The target is a probable nicotinate-nucleotide adenylyltransferase from Legionellales, or possibly one domain of it.

Target sequence: MNNLIIYGGTFDPIHCGHLAIARHIQTLCHFDRFVFLPCQQNILKNRPSASAVNRVHMIELGLNEYNLNPDIFKIDTREIIRQTPSYMVKTLEDFRAKLGNDLPITLLLGADCLKHLSSWYQWQKLITLGNLLIIDRPHSATPDKSITTFLKPFVTGDLSTLLTKTKKYVCFYNAGRYDISSTNIRHAIKSNDKKHIYLPKTVFEYIKIHQLYC

Starting binder: NEERIRSLRERIEEIFELAIIFIGRRNDSDIIRIEKLYEKGSPRSLKEIVDEMKELLEKNGIDEDDRDIYLDVLEELIEELNEVEEEDRRRRRR

The predicted pose of the binder on its target:
């Protein structure tokens, strides 16, 4: 293994947008390992949310339905099995401790994550641990100028850099029409609105069988 | 402390279910055996399941570091559960 990319998220549920982005990025870049990293669910209010077990099941079903190679596409459950709050900087430190300081590691972020990146614990340290691939989606909010100013020296237009450079590079990529939201999907399921439910067939059947999001 | 014991058991069960999903991409018959042991739910049978999962994870070529982290967390939670349950028994005898 000569490089890896990490796709973090709640995946509540995983949807066609997540899987299409992952397939598209892999077709362009050919990372040796593509890691889905589901986050520990935050229990604050009476909002509906699938359990970690159900979310991991749905990721597995999505990967299988999209025929994503299981030797490349992995699920890492370390954030789920921890009882401490999830900090992406700590997760990247764990990957560095395990894999060494010379391996290219890329963190894949949606543009909505970029909007709030400065609220993440020690967020400026992320670029010292790996590279960032930022997916720009339609109707994404403008990020905080302090974030874009901080990242600007690291920006490159060459995605191939992510395969060979250990850290300190930022790529922006316009993923096009992957404007699909887990929040909107959960709302559509709760309201029994079948329009715009962009889920793999096996994931949608899983949701129905386990009565999730209703 | 009843809430803490219930939380630990629920967390242990969640980790077993996650381990079974992870193994299940590779083997069916061994998963069925582990699921039957898991359904018993006692601290003794949970310890047997950890031993069985360790062997299955080693046998099935899952990434060694992920396997070890997974089993270490599970063993730690089972030890914590046993300590809390024993402390609770001592308080009830007084």
């Amino acid at each position: 293994m000569n490089n890896l990319i990490i796709y973090g998220g709640t995946f509540d549920p995983i949807h066609c947008g997540h899987l299409a982005i992952a397939r598209h990025i892999q077709t362009l870049c050919h990372f040796d390992r593509f890691v889905f990293l589901p986050c520990q669910q935050n229990i604050l209010k009476n909002r509906p949310s699938a359990s970690a077990v159900n979310r991991v099941h749905m990721i597995e079903l999505g990967l299988n339905e999209y025929n994503l190679n299981p030797d490349i596409f992995k699920i890492d459950t370390r954030e789920i099995i921890r009882q401490t709050p999830s900090y992406m900087v700590k997760t990247l430190e764990d990957f560095r401790a395990k894999l060494g300081n010379d391996l290219p590691i890329t963190l894949l972020l949606g543009a909505d994550c970029l909007k709030h990146l400065s609220s993440w614990y020690q967020w400026q340290k992320l670029i010292t641990l790996g590279n960032l691939l930022i997916i720009d989606r339609p109707h994404s909010a403008t990020p905080d100028k302090s974030i874009t100013t901080f990242l600007k020296p690291f920006v490159t237009g060459d995605l191939s850099t992510l395969l060979t450079k250990t850290k300190k590079y930022v790529c922006f990529y316009n993923a096009g029409r992957y404007d699909i939201s887990s929040t909107n999907i959960r709302h559509a399921i709760k309201s029994n609105d079948k329009k715009h439910i962009y889920l793999p067939k096996t994931v949608f059947e899983y949701i129905k069988i386990h009565q999730l999001y209703c | 402390n009843e809430e803490r014991i219930r939380s630990l058991r629920e967390r242990i069960e969640e980790i077993f279910e996650l381990a079974i999903i992870f193994i299940g991409r590779r083997n069916d018959s061994d998963i069925i055996r582990i699921e039957k042991l898991y359904e018993k739910g006692s601290p003794r049978s949970l310890k047997e399941i950890v031993d069985e999962m360790k062997e299955l994870l080693e046998k099935n070529g899952i990434d060694e570091d992920d396997r070890d982290i997974y089993l270490d967390v599970l063993e730690e939670l089972i030890e914590e559960l046993n300590e809390v349950e024993e402390e609770d028994r001592r308080r009830r005898r007084r």

Every structure and outcome here is a computer prediction, not a laboratory measurement.

What do the binder mutations Asp63Glu, Asp65Met and Tyr70Phe do in the first round?

Result: The variant underperforms the starting design in silico, so the start remains the incumbent, the best design so far. In the binder's fourth helix, Asp65 lies against target Lys98 and Tyr70 against target Ile81, while loop residue Asp63 has no lasting partner. The variant cannot be placed reliably on the target, leaving the cause open.

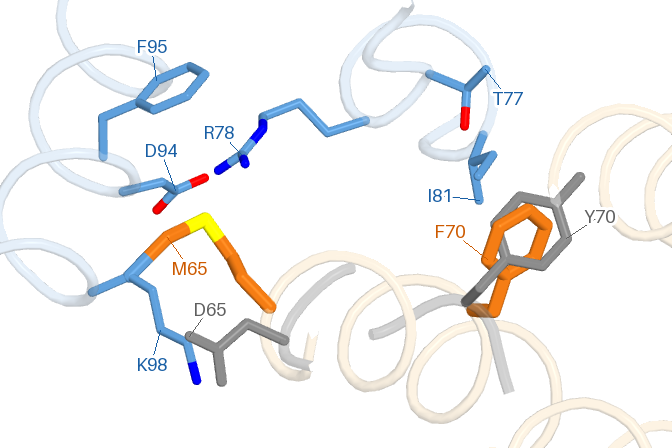
Asp65Met and Tyr70Phe near target Ile81 and Lys98, with old side chains gray, new ones orange and target residues blue. Throughout, dashed lines are the polar contacts of just the one model drawn; the text follows the consensus of the predictions, so the two can differ.

How do Glu14Arg, Phe22Leu and Tyr70Leu fare?

Result: Computed binding goes down. In the incumbent's first helix, Glu14 meets target Val53 and Phe22 grazes target Ile75. Replacing two aromatic rings with leucines may leave hydrophobic surface uncovered, but the new complex is too uncertain to tell.

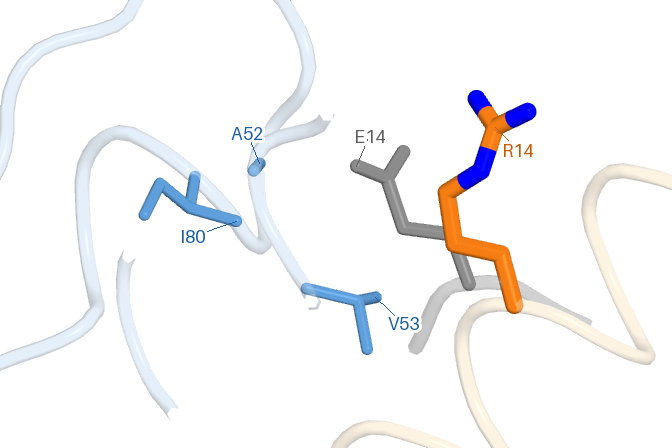
Glu14Arg beside target Ala52, Val53 and Ile80.

What about Arg11His, Leu18Lys and Ile21Lys, all in the first helix?

Result: This variant underperforms in silico, with no dependable binding position. The incumbent's Arg11 hydrogen-bonds to the backbone of target Ile80, Ile81 and Arg82. Its Leu18 covers target Val53 and Val56, and its Ile21 covers Val56 and His57. Charged lysines probably suit that largely nonpolar patch poorly.

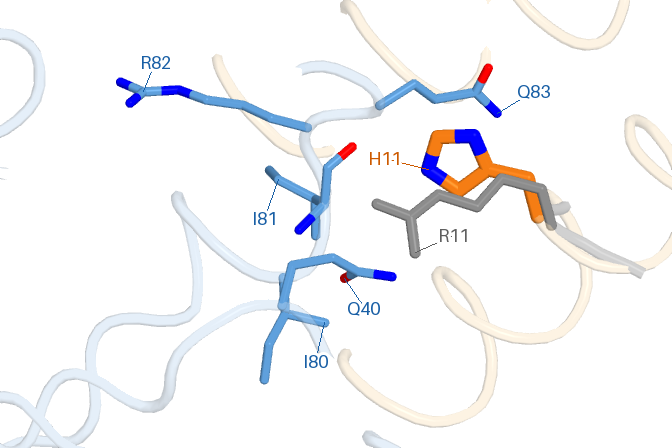
Arg11His near target Ile80, Ile81 and Arg82, overlaid on the earlier design's pose.

Where do Ile21Thr, Arg26Leu and Asp63Trp lead?

Result: Computed binding falls, and the variant's placement is uncertain. Binder loop positions 26 and 63 have no steady contacts to lose. Suspicion therefore rests on the smaller, more polar threonine facing target Val56 and His57, though the loop mutations could also matter.

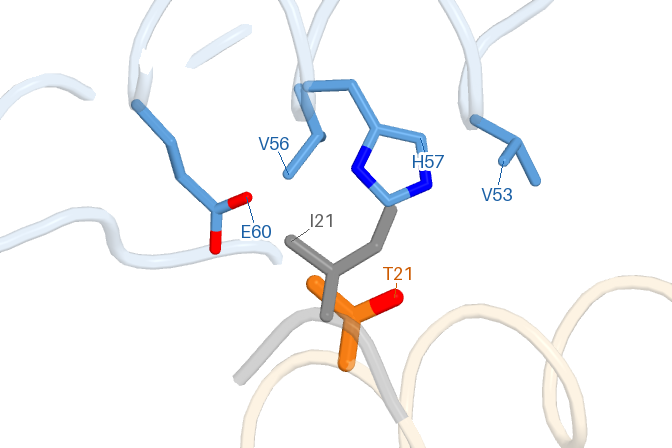
Ile21Thr facing target Val56 and His57.

How does a round of Arg11Asp, Ile15Tyr and Asp65Glu turn out?

Result: It underperforms the incumbent in silico and yields no trustworthy complex. Aspartate cannot donate arginine's hydrogen bonds to the target backbone. Tyrosine also adds bulk where binder Ile15 only brushes target Ile81. Either could contribute.

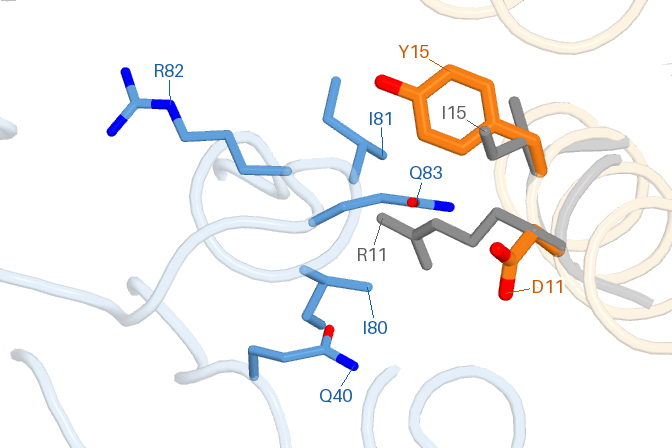
Arg11Asp and Ile15Tyr near target Ile81 and Arg82, overlaid on the earlier design's pose.

What does Leu18Ile do on its own?

Result: Computed binding goes up, and this becomes the incumbent. Leucine touches target Val53 and Val56, whereas isoleucine keeps Val53 and reaches Thr77 and Ile81. Binder Phe22 now settles against target Val56 and Ile75, and binder Arg11 against target Gln83. The two side chains are equal in size, so branching closer to the backbone seems to seat the helix better.

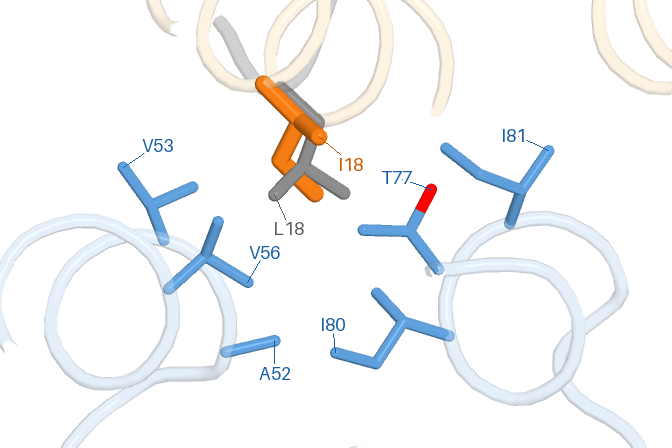
Leu18Ile among target Val53, Val56, Thr77 and Ile81.

What follows from Glu17Arg, Ile18Lys and Asp65Asn?

Result: Computed binding drops sharply, and no reliable arrangement emerges. The incumbent's Glu17 and Ile18 both lie against target Val53. As in the earlier lysine variant at position 18, burying a charge among nonpolar groups is a plausible cost, although neither round tests it alone.

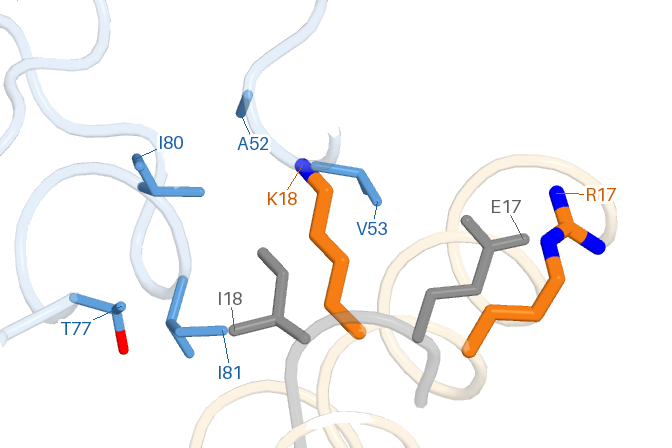
Ile18Lys and Glu17Arg near target Val53, Thr77 and Ile81, overlaid on the earlier design's pose.

How do Glu14Met, Glu17Gln and Asp68Glu compare with the incumbent?

Result: They outperform it in silico, and all are carried forward. Binder Glu14 only skims target Ala52, Val53, Ile80 and Gln83, while methionine rests firmly against Ile80 and Gln83. Gln17 keeps the contact with target Val53, and Glu68, in the fourth helix, keeps the salt bridge to target Lys98. A flexible, nonpolar side chain at 14 may suit these neighbors better, but the credit belongs to the set.

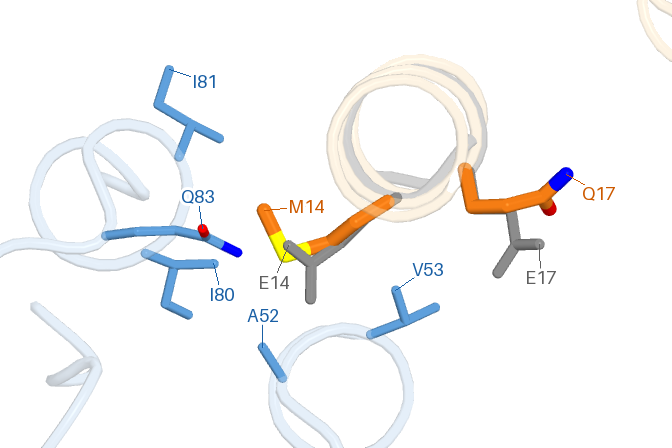
Glu14Met and Glu17Gln beside target Val53, Ile80 and Gln83.

What happens with Arg11His, Asp63Ala and Asp66Glu?

Result: Computed binding goes down. Histidine keeps the hydrogen bond to target Ile81's backbone but loses the one to Arg82. Ala63 gives up a faint contact with target Arg33, and Glu66 no longer sits near the like charge of target Asp76. Binder Met14 gains target Ile81, but Ile18 loses target Val53 and Val73 loses target Arg82. The losses apparently outweigh the relief from repulsion.

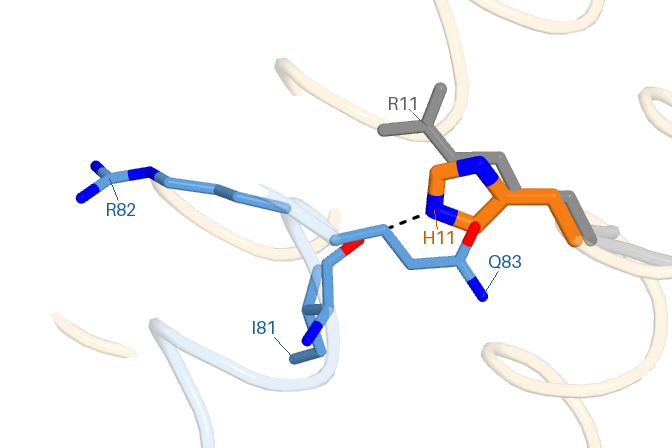
Arg11His beside target Ile81, Arg82 and Gln83.

And if the mutations are Arg11Trp, Glu68Ser and Tyr70Phe?

Result: The variant outperforms the incumbent in silico and replaces it. Like histidine, tryptophan keeps only the backbone hydrogen bond to target Ile81, but its broad ring lies against Arg82 as well as Gln83. Ser68 gives up the salt bridge to target Lys98. Phe70 loses a hydrogen bond to target Thr77 while staying on Ile81.

Elsewhere, binder Met14 shifts from target Ile80 and Gln83 to Ile81, and binder Ile15 leaves Ile81. Binder Ile18 gains target Ala52, and Asp63 pairs with target Lys74. These gains may offset the losses, though no mutation is isolated.

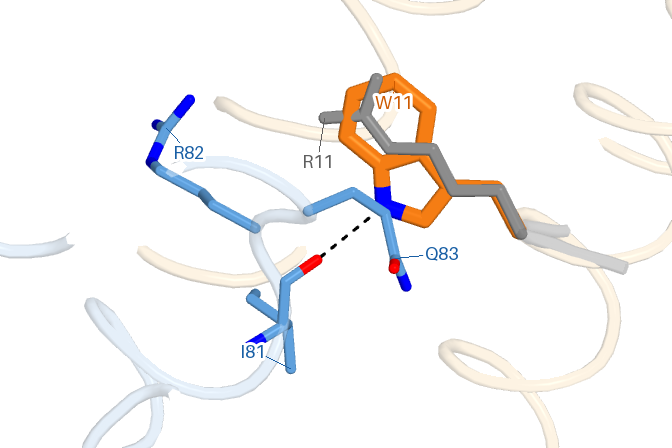
Arg11Trp beside target Ile81, Arg82 and Gln83.

What comes of Gln17Arg, Ile21Leu and Val73Asn?

Result: Computed binding falls steeply, and the complex becomes uncertain. In the incumbent, Gln17 touches target Val53, Ile21 fits against Val56, His57 and Glu60, and Val73 against Ile81 and Arg82. Added charge, altered branching or a polar amide could each disturb these fits.

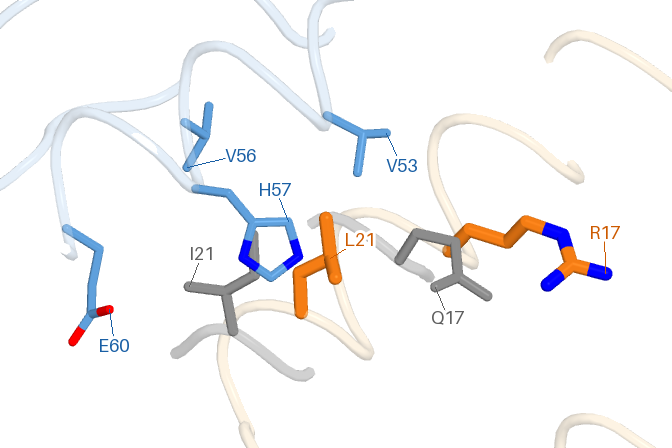
Ile21Leu and Gln17Arg near target Val53, Val56 and His57, overlaid on the earlier design's pose.

How does Val73Leu fare alone?

Result: It badly underperforms in silico, with no dependable placement. Leucine is hydrophobic like valine, but longer. The space between the binder's fourth helix and target Ile81 and Arg82 probably demands a compact shape, which could also count against asparagine there.

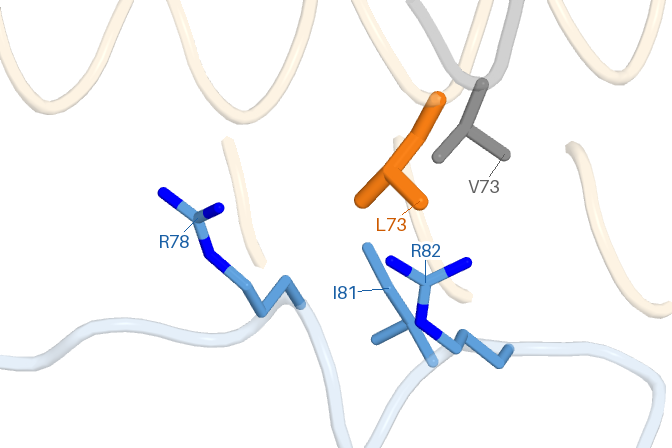
Val73Leu near target Arg78, Ile81 and Arg82.

What is the effect of Phe22Ala, Asp63Gly and Asp65Glu?

Result: Computed binding goes far down, and the binder's position is unresolved. Alanine removes the ring that covers target Val56, Ile75 and Thr77. Glycine cannot keep the salt bridge to target Lys74, and glutamate lengthens a side chain now paired with target Arg33. The blame cannot be divided among them.

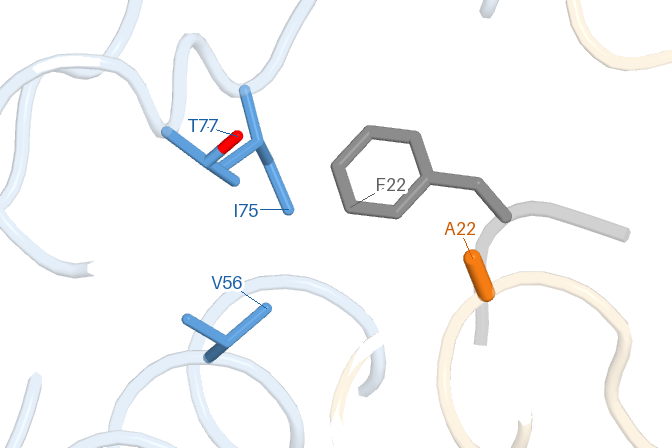
Phe22Ala near target Val56, Ile75 and Thr77, overlaid on the earlier design's pose.

How does the binder respond to Asp63Val, Asp72Pro and Glu76Val?

Result: It underperforms in silico by a wide margin and finds no reliable pose. The replaced acids form salt bridges with target Lys74, Lys98 and Arg82, respectively, which uncharged side chains cannot do. Proline may also distort the fourth helix.

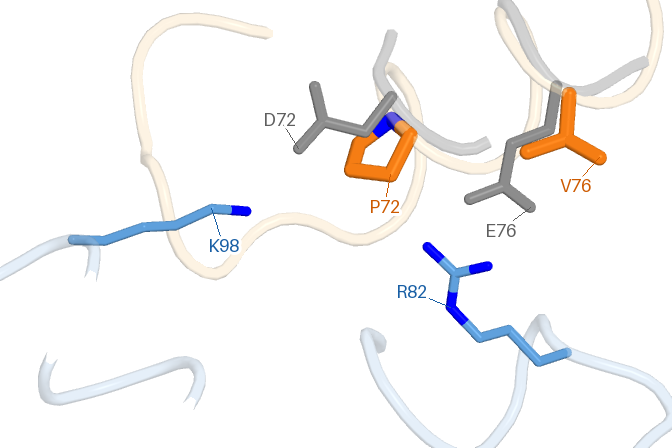
Glu76Val and Asp72Pro near target Arg82 and Lys98, overlaid on the earlier design's pose.

What do Ala19Met, Gly24Lys and Ser68Glu bring?

Result: Computed binding rises, making this the incumbent. Ser68 scarcely reaches target Lys98, whereas the longer glutamate lies against it, bringing an opposite charge though no salt bridge. Binder positions 19, in the first helix, and 24, in a loop, have no steady target contact before or after. The contacts cannot explain any part they play.

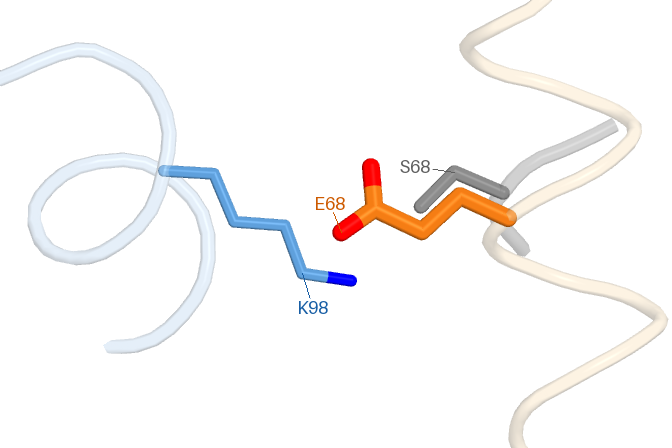
Ser68Glu beside target Lys98.

Where do Phe22Tyr, Asp63Ala and Glu68Gln leave the design?

Result: The variant greatly underperforms in silico. Tyr22 keeps target Thr77 but loses Val56 and Ile75, perhaps because its hydroxyl suits that nonpolar site poorly. Ala63 loses the salt bridge to target Lys74, and Gln68 only grazes target Lys98. The fourth helix loosens too: its Asp72 and Glu76 lose their salt bridges, and its Val73 leaves target Arg82.

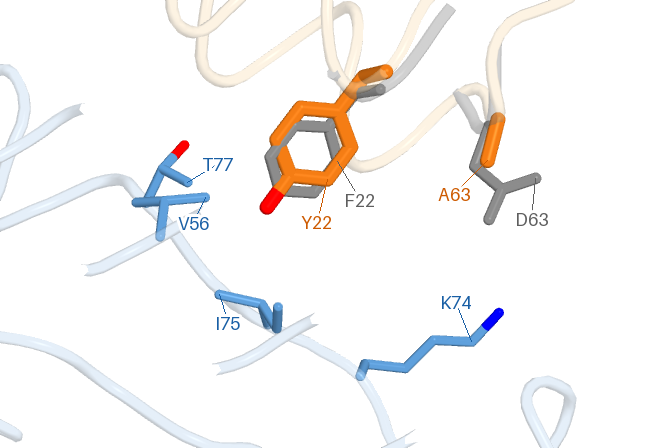
Phe22Tyr and Asp63Ala near target Val56, Lys74, Ile75 and Thr77.

The best design overall is the incumbent from round fifteen, which far outperforms the start in silico and has a confidently predicted interface. It carries Arg11Trp, Glu14Met, Glu17Gln, Leu18Ile, Ala19Met, Gly24Lys, Asp68Glu and Tyr70Phe.

Final sequence: NEERIRSLREWIEMIFQIMIIFIKRRNDSDIIRIEKLYEKGSPRSLKEIVDEMKELLEKNGIDEDDREIFLDVLEELIEELNEVEEEDRRRRRR

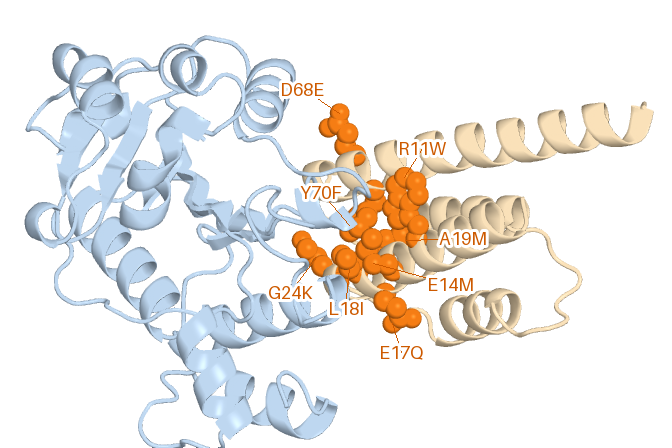
The whole final complex, with the target pale blue, the binder pale orange and side chains that differ from the start as orange spheres.

For this target, the predictions favor a closely fitted hydrophobic core. Binder Met14, Ile18, Phe70 and Val73 surround target Ile81, with Ile69 against target Arg78. Binder Gln17 and Ile18 cover target Val53, while Ile21 and Phe22 cover Val56 and its neighbors. At binder position 11, they favor a large side chain that can hydrogen-bond to the target's Ile81 backbone while lying against Arg82 and Gln83. Around the edge, they favor acids: binder Asp63 for target Lys74, Glu68 and Asp72 for Lys98, and Glu76 for Arg82.

The clearest lessons concern shape, since single mutations support isoleucine over leucine at binder position 18 and valine over leucine at 73. On the weaker evidence of combined mutations, the predictions discourage positive charges at 17, 18 and 21, shrinking Phe22 or giving it a hydroxyl, proline in the fourth helix, and stripping away the acids that pair with the target's lysines and arginine.